The target is [ribosomal protein bS18]-alanine N-acetyltransferase from a Marinimicrobia bacterium.

Target sequence, possibly a single domain: MIISAHLSQLDEIVSIENSSFEKPWTRNQIKGDIQANISSENWVYTLDGKVVGYIFGWISQNKFHLHNIAVHPDHLRKKIGKKLIKHIILIVADQKVNVILLEVSVNNFSARKCYQSLGFVQTGIRKDYYSKGDDAILYNLEIN

Starting nanobody, numbered sequentially along the chain: EVQLVESGGGLVQAGGSLRLSCVASGINIELDLMAWYRQPPGNERDWVATILDDDTAYADSVKGRFTVSRDNAKNTLYLQMNSLEPEDTATYYCWDKNKRIWGQGTLVTVSS

Structure prediction before any mutation:
């Protein structure tokens, strides 16, 4: 079940974040994103009442900026990331969003394959975006 | 070298104002979601304000008193703090959400 992110789920989101990223967001950064009500779209995927994935983003100038997506390590092979992105596509279509934008490391081949399978197209590269030698691929998905 | 450097902190009397700056070097922040956080003495970092393009959001405790802005030509994020209170005493940090980079922080002390 995909539902809006809520402060009652904060500990579960933080646990997944810490296991998913080398530089995880802190508890208070995630709390701040949930509290930032204007133009944010933050959603969780639940199984049996437990959070197993989430997607965080921000709407600005008719664009949805995907800022954070993660799936619990024990649930990676269940297409939860794809389901979260498909949910965002449906939600933002009703909000006159024209495009979904994201950045991803050139070295994150698994995430790049996932985005491509959903119809995201590469629109550019930002050299040394994350660090020297770690470029970002820019991906767009147009909403028609 | 990639870094965010905050400045403009200091000691100020209650009711006063300060303007904090966060200068980015080695990266461009124009397209990024930028935020201010603060860490009161002995406490965790709390969210203060967020800016992306022209859109802003504020914590309830600072709304109407603080204004986040940026100057893309100077690659700089700002926090204008008005009507300061002793509870605003904290180390203030800027954060680039897209790149997951923190600044080093600048101390603001508000005396009664």
């Amino acid at each position: 079940m995909i539902i809006s992110a809520h402060l009652s789920q904060l500990d579960e989101i933080v646990s997944i974040e810490n296991s998913s990223f080398e530089k995880p967001w802190t508890r208070n950064q995630i709390k701040g994103d949930i509290q930032a009500n204007i133009s944010s779209e933050n959603w969780v995927y639940t199984l049996d009442g437990k959070v197993v994935g989430y997607i965080f983003g921000w709407i600005s100038q008719n664009k949805f900026h995907l800022h954070n997506i993660a799936v619990h390590p024990d649930h990676l092979r269940k297409k939860i990331g794809k389901k979260l992105i498909k949910h965002i596509i449906l939600i933002v279509a009703d909000q006159k969003v024209n495009v979904i934008l994201l950045e991803v490391s050139v070295n994150n081949f698994s995430a790049r394959k996932c985005y491509q399978s959903l119809g995201f197209v590469q629109t550019g590269i930002r050299k040394d975006y994350y660090s020297k030698g770690d470029d970002a691929i820019l991906y767009n998905l147009e909403i028609n | 070298e990639v870094q965010l450097v905050e400045s403009g902190g200091g000691l100020v009397q209650a009711g006063g104002s300060l303007r904090l700056s966060c200068v980015a070097s080695g990266i461009n922040i124009e397209l990024d979601l930028m935020a201010w956080y603060r860490q009161p003495p002995g406490n965790e970092r709390d969210w203060v304000a967020t800016i992306l393009d022209d859109d802003t959001a504020y914590a309830d405790s600072v709304k109407g008193r603080f204004t986040v802005s940026r100057d893309n030509a100077k690659n700089t994020l700002y926090l204008q703090m008005n009507s300061l209170e002793p509870e605003d005493t904290a180390t203030y940090y800027c954060w680039d959400k897209n790149k997951r980079i923190w600044g080093q922080g600048t101390l603001v002390t508000v005396s009664s």

Every structure and every shift in binding described here is a prediction, not a measurement.

The starting binder cannot be placed reliably on the target, so its T50, in CDR2, has no assigned partners. Does changing T to M at position 50 strengthen or weaken the complex? It is predicted to strengthen it, and the change is kept. The binder now settles into a definite position, with M50 against the target's W58. Methionine's longer, nonpolar side chain probably suits that aromatic surface.

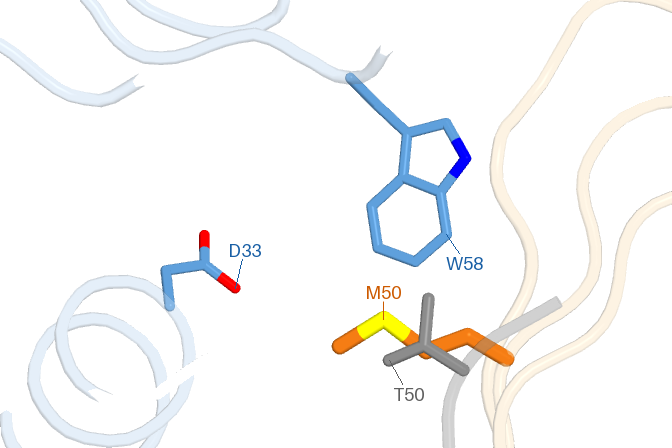
T to M at position 50 near target D33 and W58, with the old side chain gray, the new one orange and target residues blue. Throughout, dashed lines are the polar contacts of just the one model drawn; the discussion ignores those that don't recur across predictions.

The binder's D53, also in CDR2, rests against the target's Q61. If we introduce D to Y at position 53, should we expect improvement? No, expect no meaningful change, so D53 stays. Tyrosine reaches the target's H65 as well as Q61, but the extra contact brings no evident benefit.

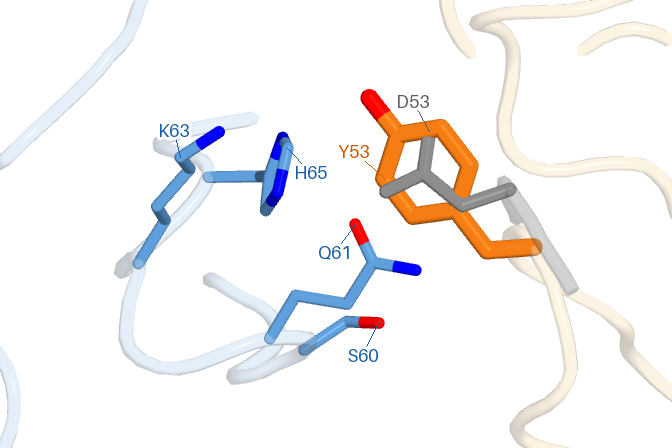
D to Y at position 53, with target S60, Q61, K63 and H65.

In CDR3, R100 forms a salt bridge with the target's E17, hydrogen-bonds to its K23 backbone and lies against its W25. Is R to L at position 100 bad news for binding? Yes, the prediction is worse, and R100 stays. The binder's placement becomes uncertain again, probably because leucine can supply neither the charge nor the hydrogen bond.

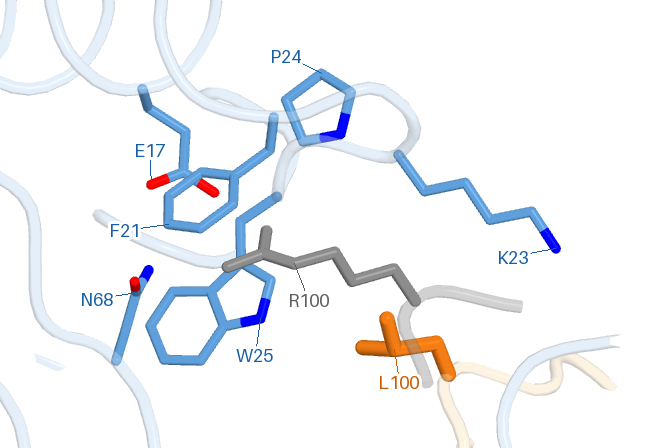
R to L at position 100, with target E17, F21, K23 and W25.

D54, in the binder's CDR2, only grazes the target's Q61. Does D to E at position 54 strengthen or weaken the complex? It is predicted to do neither and is set aside. Glutamate finds no lasting partner, which suggests that this position lies at the fringe of the interface.

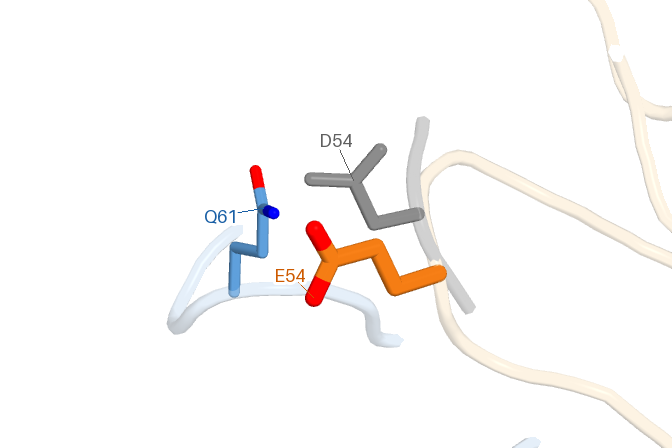
D to E at position 54, with target Q61.

The binder's N98, in CDR3, hydrogen-bonds to the target's E103. Should we expect N to T at position 98 to improve the binder? No, expect a steep decline, so N98 stays. The complex no longer has a dependable arrangement. Threonine is polar too, but its shorter, branched side chain may be unable to meet E103 as the amide does.

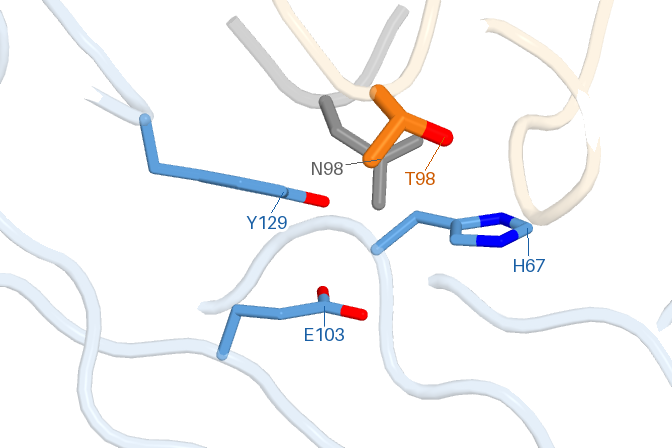
N to T at position 98, with target H67, E103 and Y129.

D55, in CDR2, touches and hydrogen-bonds to the target's S60. Is D to Q at position 55 bad news for binding? No, the prediction is good news, and Q55 joins M50 in the best design so far. Glutamine gives up that hydrogen bond but lies against both S60 and W58, while the binder's W47 gains a hydrogen bond to the target's Q35. The broader contact may help, at least in this setting.

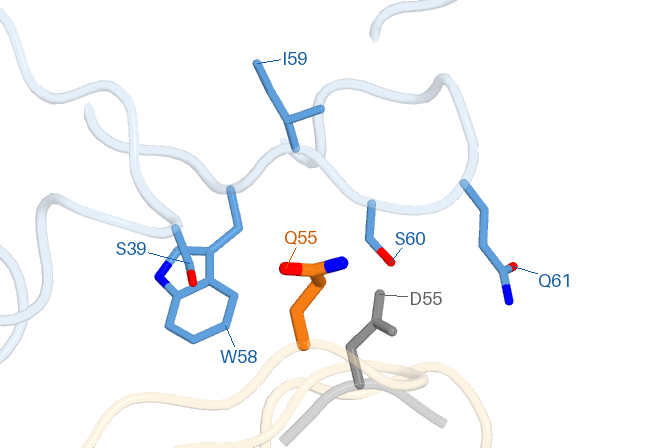
D to Q at position 55, with target S39, W58 and S60.

With Q55 present, the binder's D53 hydrogen-bonds to the target's S60 and touches Q61. Does D to Y at position 53 now strengthen or weaken the complex? It is predicted to weaken it, so D53 remains. Tyrosine again meets Q61 and H65, but loses S60. The binder's R100 gains a hydrogen bond to target N68, while its D46 loses a salt bridge to target K31 and its W47 leaves Q35. The ring may shift the binder, and aspartate now has more to lose than in the earlier round.

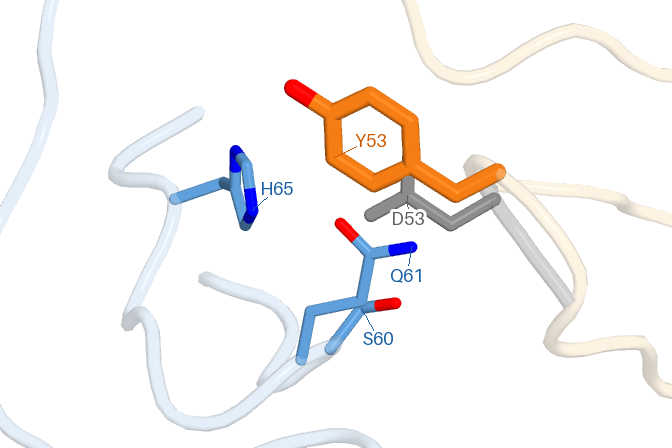
D to Y at position 53, with target S60, Q61 and H65.

K99, in CDR3, leans on the target's Y129. If we introduce K to G at position 99, should we expect improvement? Yes, a large improvement is expected, and G99 is carried forward. Its backbone hydrogen-bonds to Y129, which the binder's I27 now touches too. The target's R126 gains a salt bridge with binder D32 and a hydrogen bond with the backbone of binder N28, though binder E44 loses its bond to the target's own N28. Removing the long, positive lysine plausibly lets the loops settle against Y129 and the positive R126.

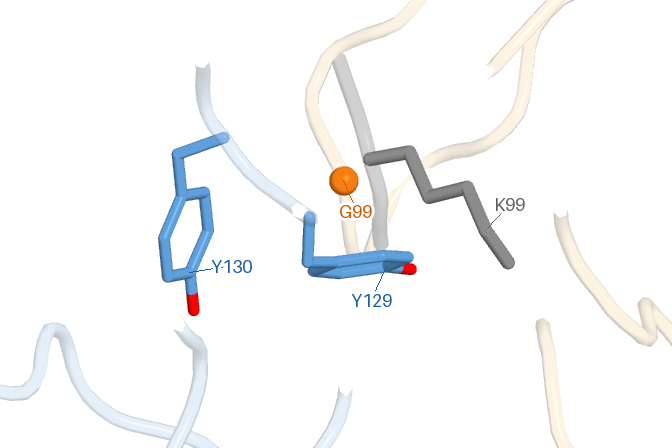
K to G at position 99, with target Y129 and Y130.

The binder's Q55 now hydrogen-bonds to the target's S39 and contacts W58 and S60. Is going back from Q to D at position 55 bad news? No, it is predicted to be neither good nor bad, and Q55 stays. Aspartate hydrogen-bonds to S60, and the binder's D53 gains a salt bridge with target K63. These may offset the lost contacts, so glutamine's earlier advantage seems to depend on context.

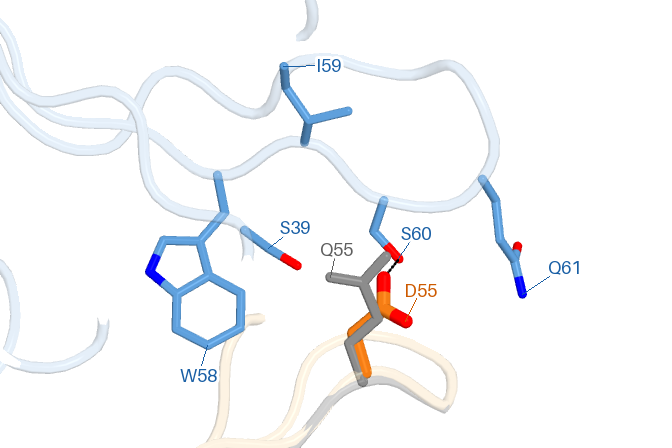
Q to D at position 55, with target S39, W58 and S60.

The binder's D54 still just brushes the target's Q61. Does D to Q at position 54 strengthen or weaken the complex? Neither, by prediction, so D54 remains. Like glutamate, glutamine makes no persistent contact, and charge seems to matter little here.

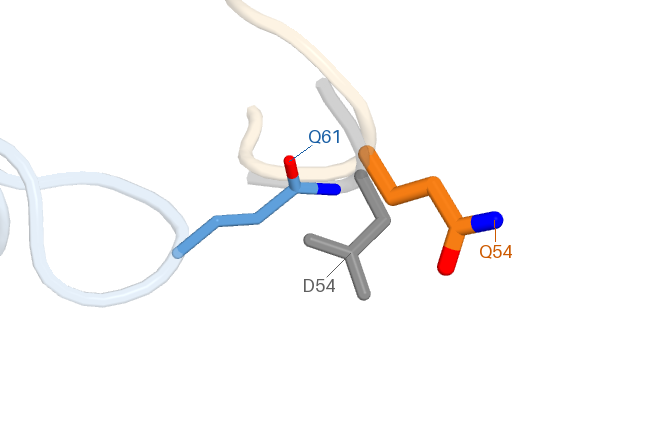
D to Q at position 54, with target Q61.

The binder's N98 hydrogen-bonds to the target's E103 and also touches Y129. Should we expect improvement from N to K at position 98? No, expect a decline, and N98 is retained. Lysine forms a salt bridge with E103 and contacts H67 and Y129, and the binder's V2 reaches Y129. However, the backbone of binder N28 loses its bond to target R126. Taken with the threonine result, this suggests that asparagine's size and shape matter more than a complementary charge.

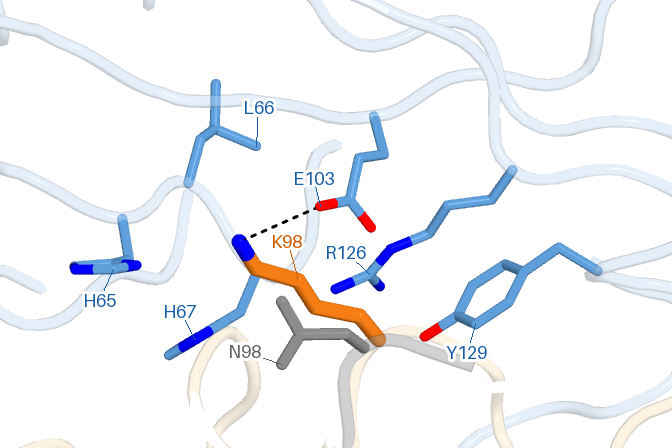
N to K at position 98, with target H67, E103, R126 and Y129.

Q55 still links the binder to the target's S39, W58 and S60. Is Q to N at position 55 bad news for binding? No, the predicted effect is neutral, and Q55 stays. The shorter amide keeps W58 and hydrogen-bonds to S60 and the I59 backbone. This stretch of the target apparently offers polar side chains several workable arrangements.

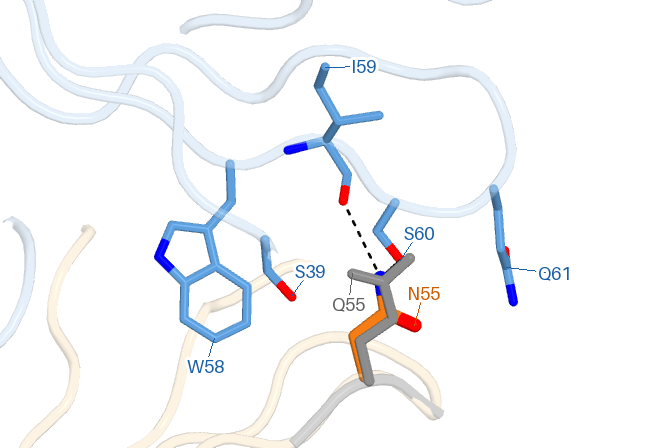
Q to N at position 55, with target S39, W58, I59 and S60.

L31, in CDR1, makes only glancing contact with the target's H65. Does L to A at position 31 strengthen or weaken the complex? It is predicted to do neither and is not adopted. Alanine skims H65 just as lightly, so leucine's bulk probably contributes little.

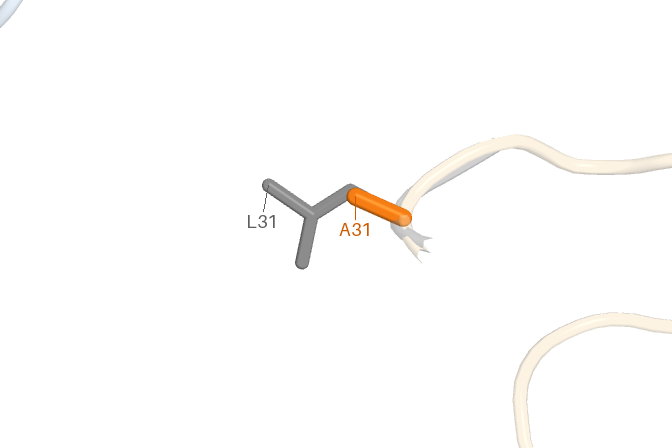
L to A at position 31, with no target residue close enough to draw.

The binder's D53 hydrogen-bonds to the target's S60 and sits against Q61. If we introduce D to P at position 53, should we expect improvement? No, expect little difference, so D53 stays. Proline keeps only Q61, but the binder's D54 takes over the bond to S60, and its M50 and L52 reach target A36 and I38. Binder D32 moves away from the like charge of target E103, while binder I27 and N28 lose their contacts with Y129 and R126. Gains and losses appear to cancel.

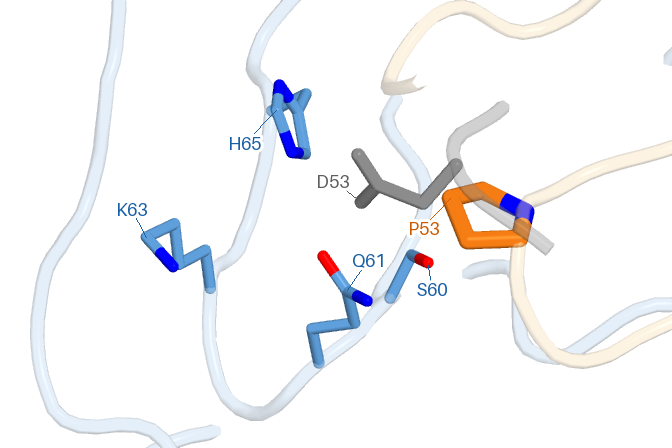
D to P at position 53, with target S60, Q61, K63 and H65.

The binder's G99 hydrogen-bonds through its backbone to the target's Y129. Is G to N at position 99 bad news? No, binding is predicted to be much the same, and G99 remains. Asparagine keeps that bond, touches Y129 and adds a bond to its backbone. Other contacts reshuffle, with binder D32 coming against Y129 and binder D96 losing its bond there. Since asparagine does as well, the earlier gain probably came from removing lysine rather than from anything unique to glycine.

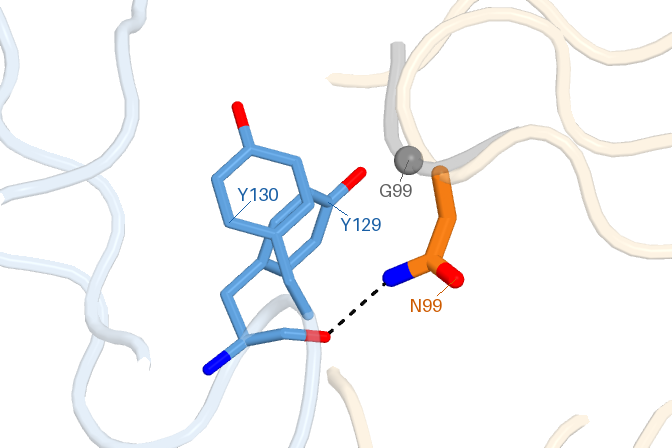
G to N at position 99, with target Y129 and Y130.

I27, in the binder's CDR1, rests on the target's Y129. Does I to L at position 27 strengthen or weaken the complex? Neither, according to the prediction, so I27 stays. Leucine makes the same contact, suggesting that either nonpolar shape suits the ring.

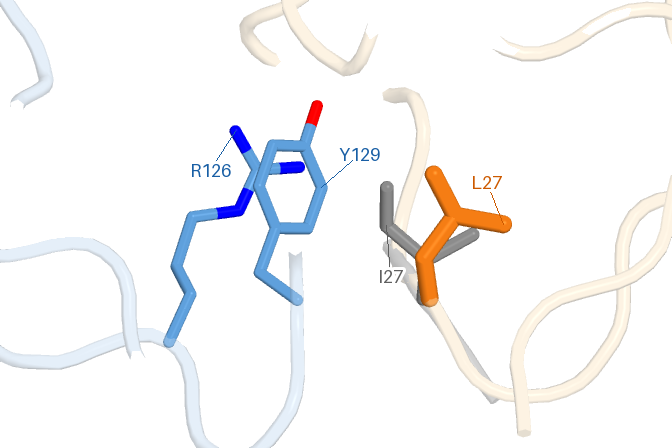
I to L at position 27, with target R126 and Y129.

The binder's L33, in CDR1, lies against the target's W58 and H67. Should we expect L to S at position 33 to improve the binder? Yes, expect a large improvement, and S33 is kept. Serine retains both contacts and hydrogen-bonds to H67. The binder's M50 reaches target A36, and its Q55 touches I38 and shifts its S39 bond to the backbone, although binder D46 and W47 lose their bonds to K31 and Q35. A small hydroxyl group probably suits the polar histidine and lets CDR2 sit closer.

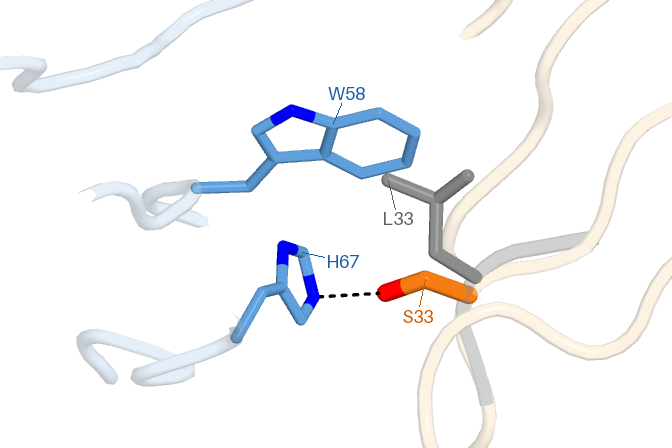
L to S at position 33, with target W58 and H67.

The best design overall carries S33, M50, Q55 and G99. It is predicted to bind far better than the starting nanobody, with a confidently modelled interface.

Final sequence: EVQLVESGGGLVQAGGSLRLSCVASGINIELDSMAWYRQPPGNERDWVAMILDDQTAYADSVKGRFTVSRDNAKNTLYLQMNSLEPEDTATYYCWDKNGRIWGQGTLVTVSS

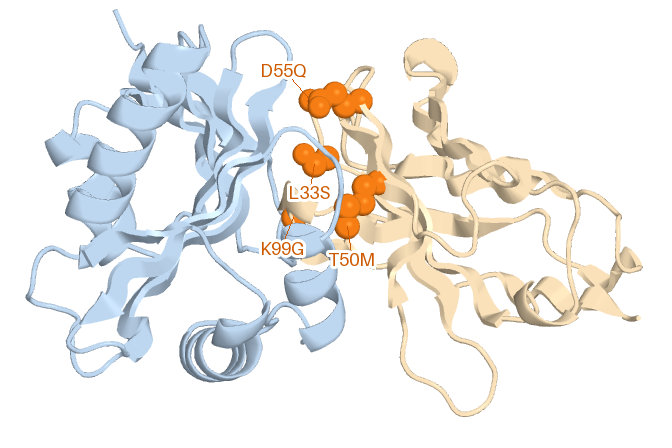
The final complex, with the target pale blue, the binder pale orange and side chains that differ from the start as orange spheres.

For this target, the predictions favor arginine at binder position 100, facing the target's E17, K23 and W25, and asparagine at 98, facing E103. They favor a small polar side chain at 33 to meet H67, methionine at 50 against W58, and glycine or asparagine at 99, with the backbone bonded to Y129. The binder's D32 pairs with target R126, its K97 with target D33, and its W47, W95 and W102 add aromatic contacts, though none of these has been varied.

There is more freedom at binder position 55, where Q, N and D are comparable once G99 is present, at 27, which takes I or L, and at the peripheral 31 and 54. The predictions argue against leucine at 100 or 33, threonine or lysine at 98, lysine at 99, threonine at 50, and tyrosine at 53, where aspartate or proline serves.